Student: How does a binder cover a patch of exposed leucines and methionine while also accommodating the histidines and charged side chains beside it? That is the problem this site poses on a bacterial MoaD/ThiS family protein.

The target sequence is: MARVTLVVPLLLRELLGVPDGTAASFEAESLSEAMPALRRAFPKLAPHVWDETGALRKHVQVYVGEWNVRWSDVPDDVWHDGACVRVAMAVSGG

The starting minibinder, 84 residues long, is: SEDEKIIALLWGIEEILQGGDKEKKLKKAEKASEKKDLELFLSFLSKDLRDYVYEFLKDVSKKEFKKYLDKAIKIAQKEVEKEN

Tutor: It has to shield greasy surface from water without stranding polar groups. The structures and binding effects here are all computational predictions, with no experimental measurements behind them.

Student: The first step changes the binder by Glu14Asn + Ile73Val. Glu14, in helix 1, lies against target Leu11 and Met89, while Ile73, in helix 5, has no lasting target contact. What happens?

Tutor: Computed binding stays about level, so the start remains the working design. Asn14 keeps the same neighbors, Val73 stays off the interface, and binder Glu79 loses target Leu10.

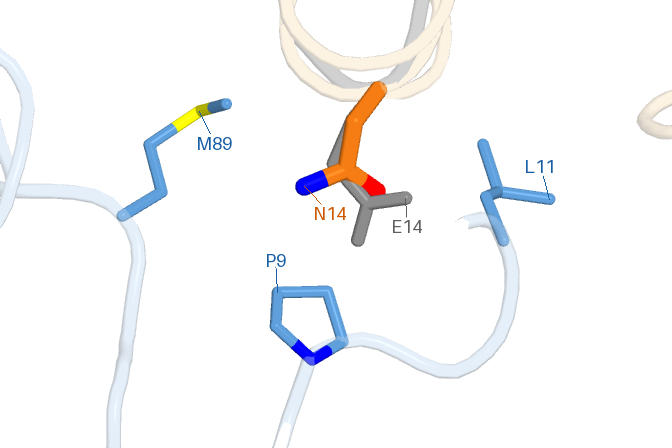
Glu14Asn beside target Pro9, Leu11 and Met89, with the old side chain gray, the new one orange and target residues blue. In every panel, a dashed line is a polar contact in that particular model; the text follows the consensus of the predictions, so the two can differ.

Student: What about Ile7Tyr? That helix 1 isoleucine rests on target Leu15 and His48.

Tutor: There is little change in computed binding, and Ile7 stays. Tyrosine keeps both partners and reaches target Lys44, so there seems to be room for a ring but no reward for it.

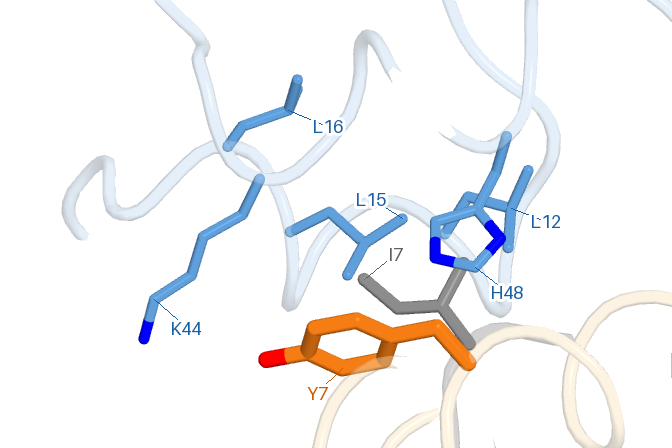
Ile7Tyr near target Leu15, Lys44 and His48.

Student: Binder Trp11, also in helix 1, nestles among target Pro9, Leu12, His59, Val60, Val87, Ala88 and Met89. How does Trp11Arg fare?

Tutor: Computed binding goes down sharply, and the variant cannot be placed reliably on the target. Burying a charge among mostly nonpolar groups probably costs too much, since they cannot replace the water it sheds.

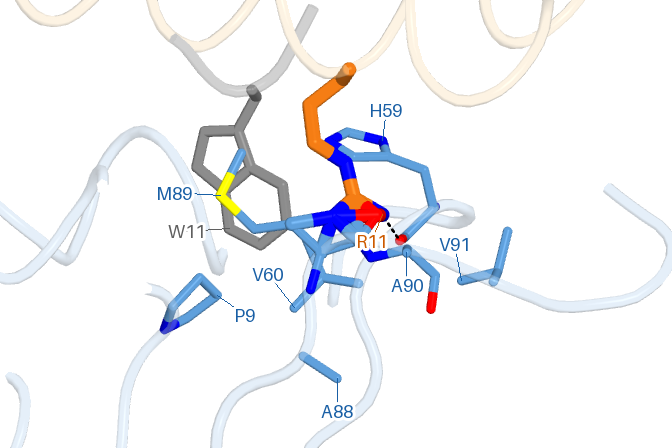
Trp11Arg with target Pro9, His59, Val60 and Met89.

Student: And Ile7Val, shortening the side chain that meets target Leu15 and His48?

Tutor: Computed binding holds roughly steady, so it is not adopted. Valine still reaches both residues, and apparently covers enough of them with one carbon fewer.

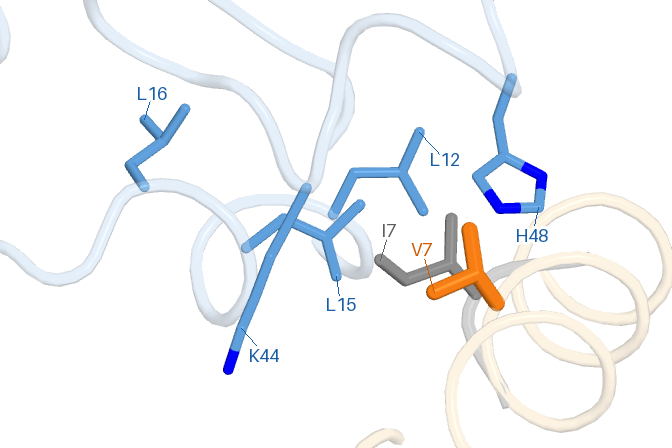
Ile7Val beside target Leu12, Leu15 and His48.

Student: Next is Glu4Ser + Ile13Leu, both in helix 1. Glu4 only grazes target Pro47 and His48, and Ile13 hardly reaches target Leu11.

Tutor: Computed binding goes up, and both substitutions enter the working design. Ser4 forms a hydrogen bond to target His48, while Leu13 remains marginal. A short hydroxyl side chain may fit beside that histidine better than a long, flexible glutamate, but neither substitution is tested alone, so the credit belongs to the pair.

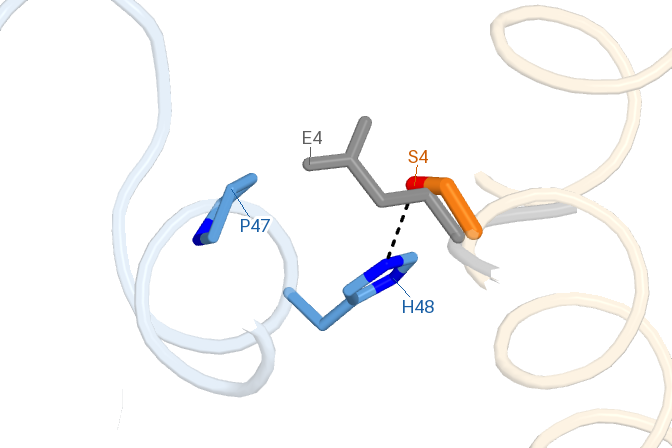
Glu4Ser next to target Pro47 and His48.

Student: In this working design, Lys82 in helix 5 has no regular partner on the target. What does Lys82Ile do?

Tutor: It leaves computed binding about the same and is set aside. Isoleucine just brushes target Asp20, probably too lightly to matter.

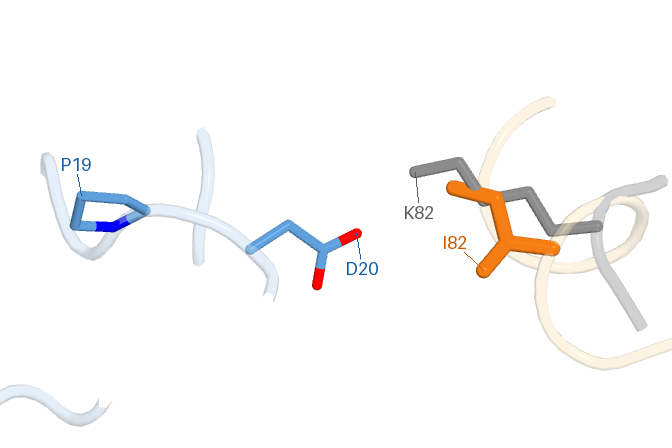
Lys82Ile near target Pro19 and Asp20.

Student: Its neighbor Glu83 also lacks a lasting contact. How about Lys82Tyr + Glu83Phe?

Tutor: Computed binding hardly moves, and neither is kept. Phe83 settles against target Leu10, while Tyr82 finds no partner. Added contact at the rim need not improve a design.

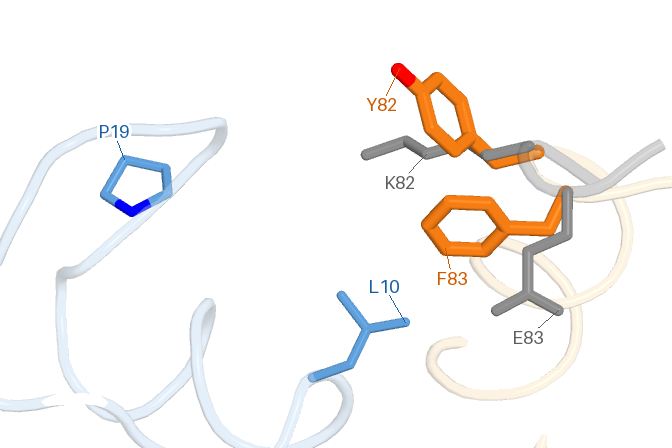
Lys82Tyr + Glu83Phe with target Leu10 and Pro19.

Student: In binder helix 4, Tyr52 lies against target His48, Arg57 and His59, and hydrogen-bonds to that His48. What follows from Tyr52Phe?

Tutor: Computed binding goes down. The ring retains its neighbors, but the hydrogen bond disappears with the hydroxyl. Since that group is the only difference between the side chains, the polar link is likely worth having, and Tyr52 stays.

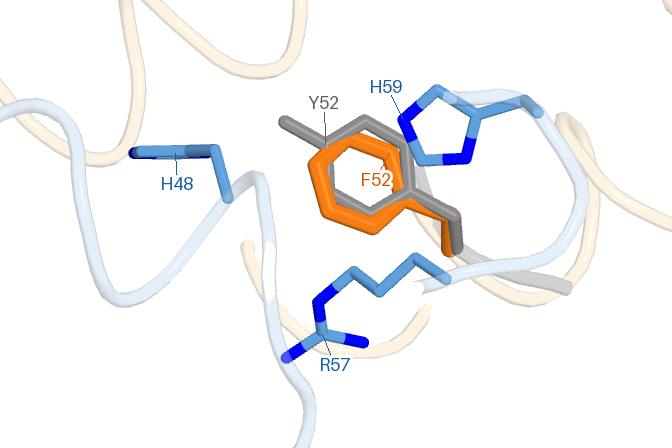
Tyr52Phe among target His48, Arg57 and His59.

Student: One turn along, binder Phe56 leans on target His48 and Arg57. What about Phe56Met?

Tutor: Here computed binding goes down too. Methionine only skims His48. Binder Glu14 gains a backbone hydrogen bond to target Leu11, but Ser4 loses its bond to target His48, and Glu55 its salt bridge to target Arg57. The flat ring may hold those target side chains in position better than a flexible chain can.

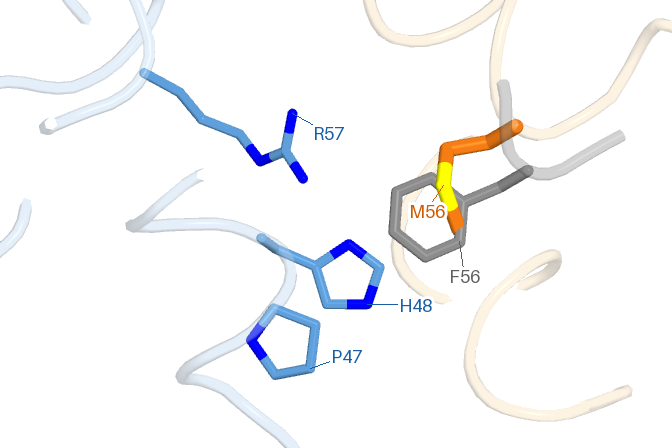
Phe56Met beside target Pro47, His48 and Arg57.

Student: Now Ile7Tyr + Ala8Phe. Ile7 currently touches target Leu15, Lys44 and His48, and Ala8 is just within reach of that histidine.

Tutor: Computed binding goes down a long way, with no dependable bound arrangement. Tyr7 alone is tolerated in the starting design, which suggests crowding from Phe8 or from the two rings together. Without Ala8Phe by itself, that stays unresolved.

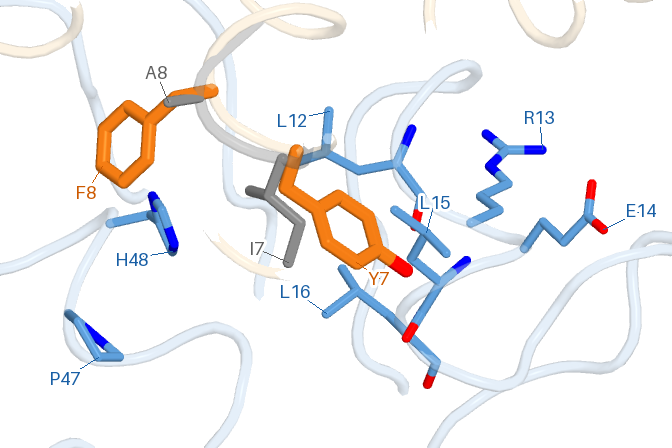
Ile7Tyr + Ala8Phe laid onto the earlier design's pose, near target Leu15, Pro47 and His48.

Student: Binder Leu49, in helix 4, sits against target His59. How does Leu49Asn turn out?

Tutor: Computed binding goes up, and Asn49 joins the working design. It still meets His59, and elsewhere binder Glu14 gains a hydrogen bond to the backbone of target Leu11. An amide may suit the polar histidine better than leucine does, though the local contacts do not explain the gain.

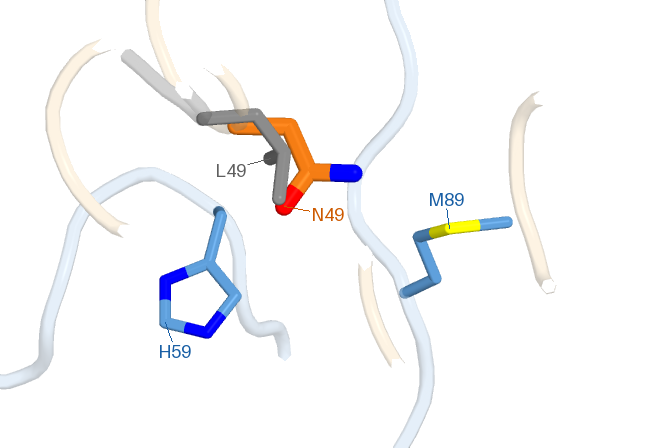
Leu49Asn with target His59 and Met89.

Student: Back in helix 1, Glu15 contacts target Met89. What comes of Glu15Leu?

Tutor: That step sends computed binding down. Leucine touches target His59 as well as Met89, but binder Trp11 trades target Val87 and Ala88 for His48, and binder Glu14 loses target Pro9. The new packing may come at the expense of its neighbors' fit.

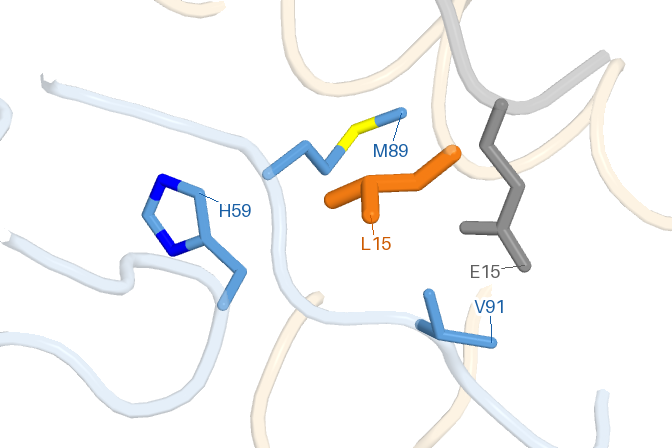
Glu15Leu near target His59, Met89 and Val91.

Student: And Leu13Trp, where the binder's leucine makes only glancing contact with target Leu11?

Tutor: Computed binding goes down steeply. Tryptophan finds no stable target contact, binder Glu14 loses its bond to the target Leu11 backbone, and Asn49 leaves target His59. Perhaps the bulky ring disturbs the packing of the binder's own helices, shifting the face they present.

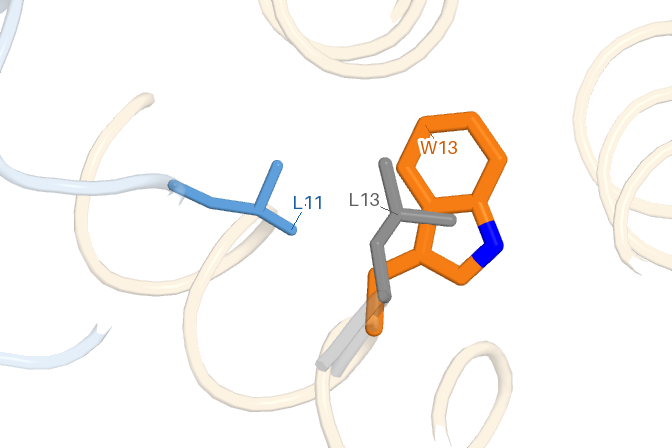
Leu13Trp and target Leu11.

Student: Binder Glu14 now lies against target Pro9, Leu11 and Met89, and hydrogen-bonds to the backbone of target Leu10 and Leu11. What does Glu14Phe give?

Tutor: Computed binding goes down. The ring keeps the packing partners but cannot make those hydrogen bonds, and binder Ala76 loses target Leu11. Even a greasy patch has backbone groups that likely prefer a polar partner. That also fits the tolerance for Asn14 in the first step.

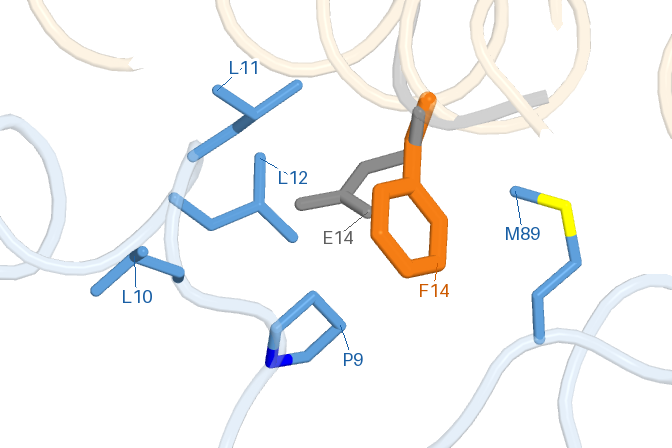
Glu14Phe among target Pro9, Leu10, Leu11 and Met89.

Student: Consider Glu55His + Phe56Ser. Glu55 forms a salt bridge with target Arg57 but sits near the like charge of target Glu52. Phe56 covers target His48 and Arg57.

Tutor: With this pair, computed binding goes down. Neither new residue holds on to the target, and binder Asn49 loses target His59. Any relief from repulsion seems outweighed by losing the salt bridge and the ring, whose costs cannot be separated here.

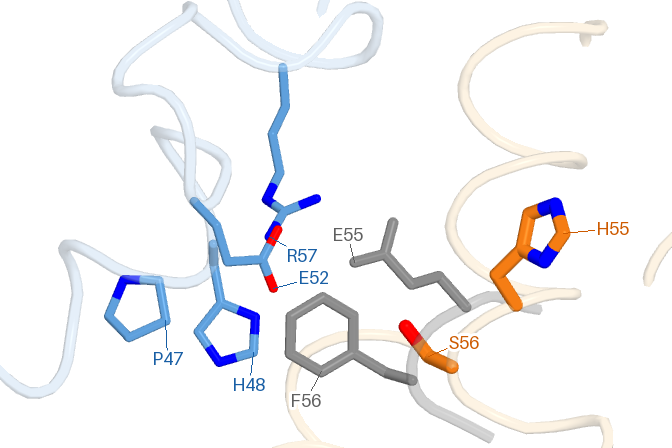
Glu55His + Phe56Ser near target His48, Glu52 and Arg57.

Student: What about Ile7Gly + Leu17Tyr in helix 1? Ile7 rests on target Leu15 and His48, while Leu17 scarcely meets target Leu11.

Tutor: Computed binding goes down, so the working design stands. Tyr17 does reach Leu11, but Gly7 hardly touches the old partners. Binder Ile6 also loses target Leu15, and binder Leu10 loses target Leu11 and Leu12. Glycine plausibly leaves a gap and loosens the helix, although tyrosine may share the blame.

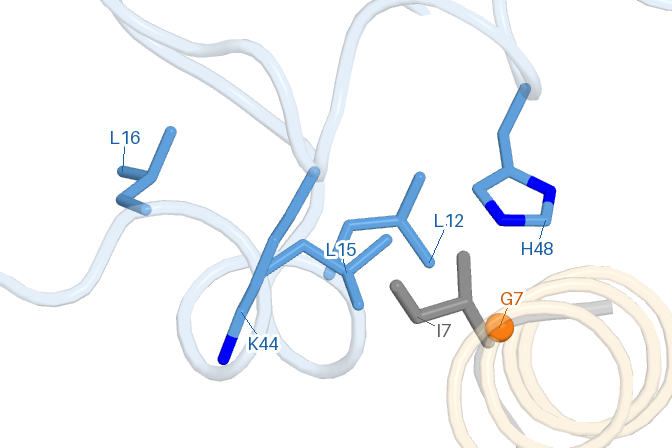
Ile7Gly beside target Leu12, Leu15 and His48.

Student: Then Trp11Phe. The tryptophan still sits among target Pro9, Leu12, His59, Val60, Val87, Ala88 and Met89.

Tutor: Computed binding goes up, and Phe11 is carried forward. It keeps target Leu12, His59, Val60 and Met89, gives up the rest and adds His48, while binder Gln18 gains contact with target Ser92. The smaller ring may seat more comfortably while preserving the nonpolar surface that arginine lacks.

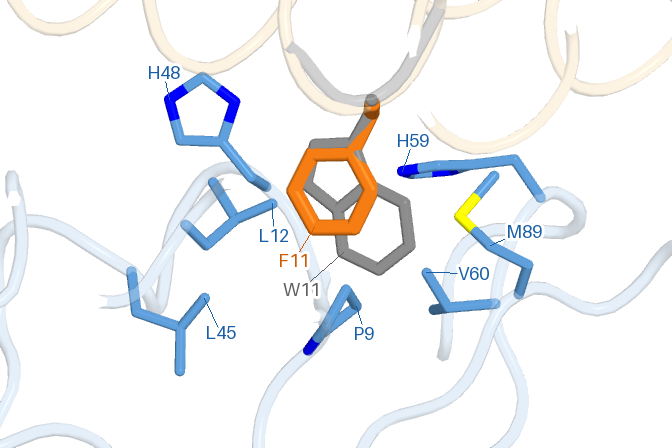
Trp11Phe among target Leu12, His48, His59, Val60 and Met89.

Student: With Phe11 in that pocket and Asn49 against target His59, what does Phe11Ser + Asn49Val do?

Tutor: It brings computed binding down. Ser11 only grazes target Leu12, Met89 and Ala90, while Val49 contacts target His59 and Ala90. Binder Ser4 also loses its hydrogen bond. An underfilled pocket is a likely cause, but the step removes the favorable Asn49 too.

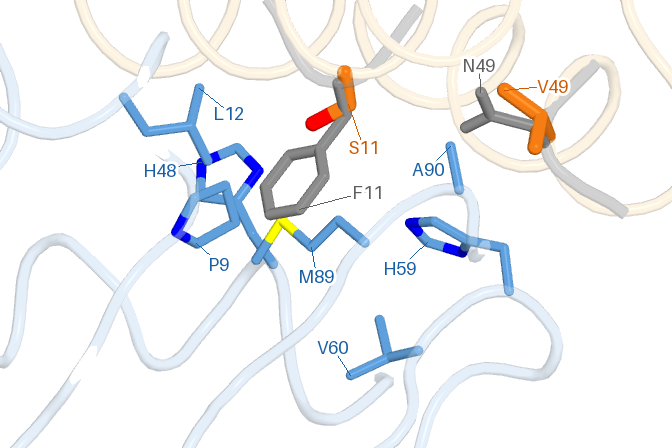
Phe11Ser + Asn49Val with target Leu12, His59, Met89 and Ala90.

Student: Binder Ile7 now touches target Leu12, Leu15, Lys44 and His48. How does Ile7Asn fare?

Tutor: Computed binding goes down heavily, and no trustworthy complex emerges. Asparagine is close to isoleucine in size, and both valine and tyrosine are tolerated in the starting design, so the trouble is probably a polar amide pressed against leucines.

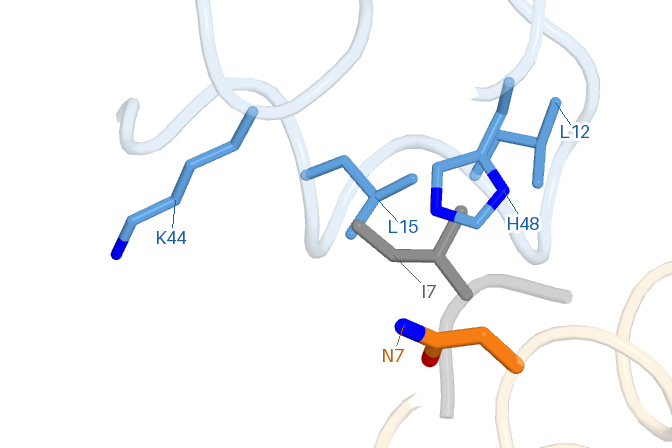
Ile7Asn near target Leu12, Leu15, Lys44 and His48.

Student: Which design comes out best overall?

Tutor: The one carrying Glu4Ser + Trp11Phe + Ile13Leu + Leu49Asn. Its computed binding is far above that of the start, and its interface is predicted with confidence.

Its sequence is: SEDSKIIALLFGLEEILQGGDKEKKLKKAEKASEKKDLELFLSFLSKDNRDYVYEFLKDVSKKEFKKYLDKAIKIAQKEVEKEN

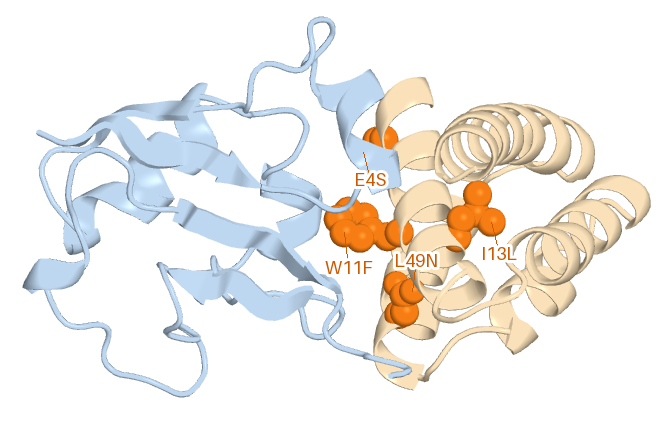
The whole final complex, with the target pale blue, the binder pale orange and side chains that differ from the start as orange spheres.

Student: So what does this target want from a binder?

Tutor: The predictions favor a nonpolar face on helix 1. Binder position 11 does best with phenylalanine, lodged among target Leu12, His59, Val60 and Met89. Position 7 needs hydrophobic surface against target Leu15, with isoleucine, valine and tyrosine performing similarly where compared.

Around that center, they favor well-placed polar groups on the binder: Glu14 at the backbone of target Leu10 and Leu11, Asn49 beside target His59, and the Tyr52 hydroxyl at target His48. Ser4 bonds to the same histidine, though its benefit is seen only together with Leu13. Helix 4 also does best keeping the Phe56 ring against target His48 and Arg57.

They argue against charged or small polar residues in the nonpolar center, greasy replacements for binder Glu14 or Glu15, and large rings at position 13 or at positions 7 and 8 together. Extra hydrophobic residues at the end of helix 5 bring no clear predicted gain.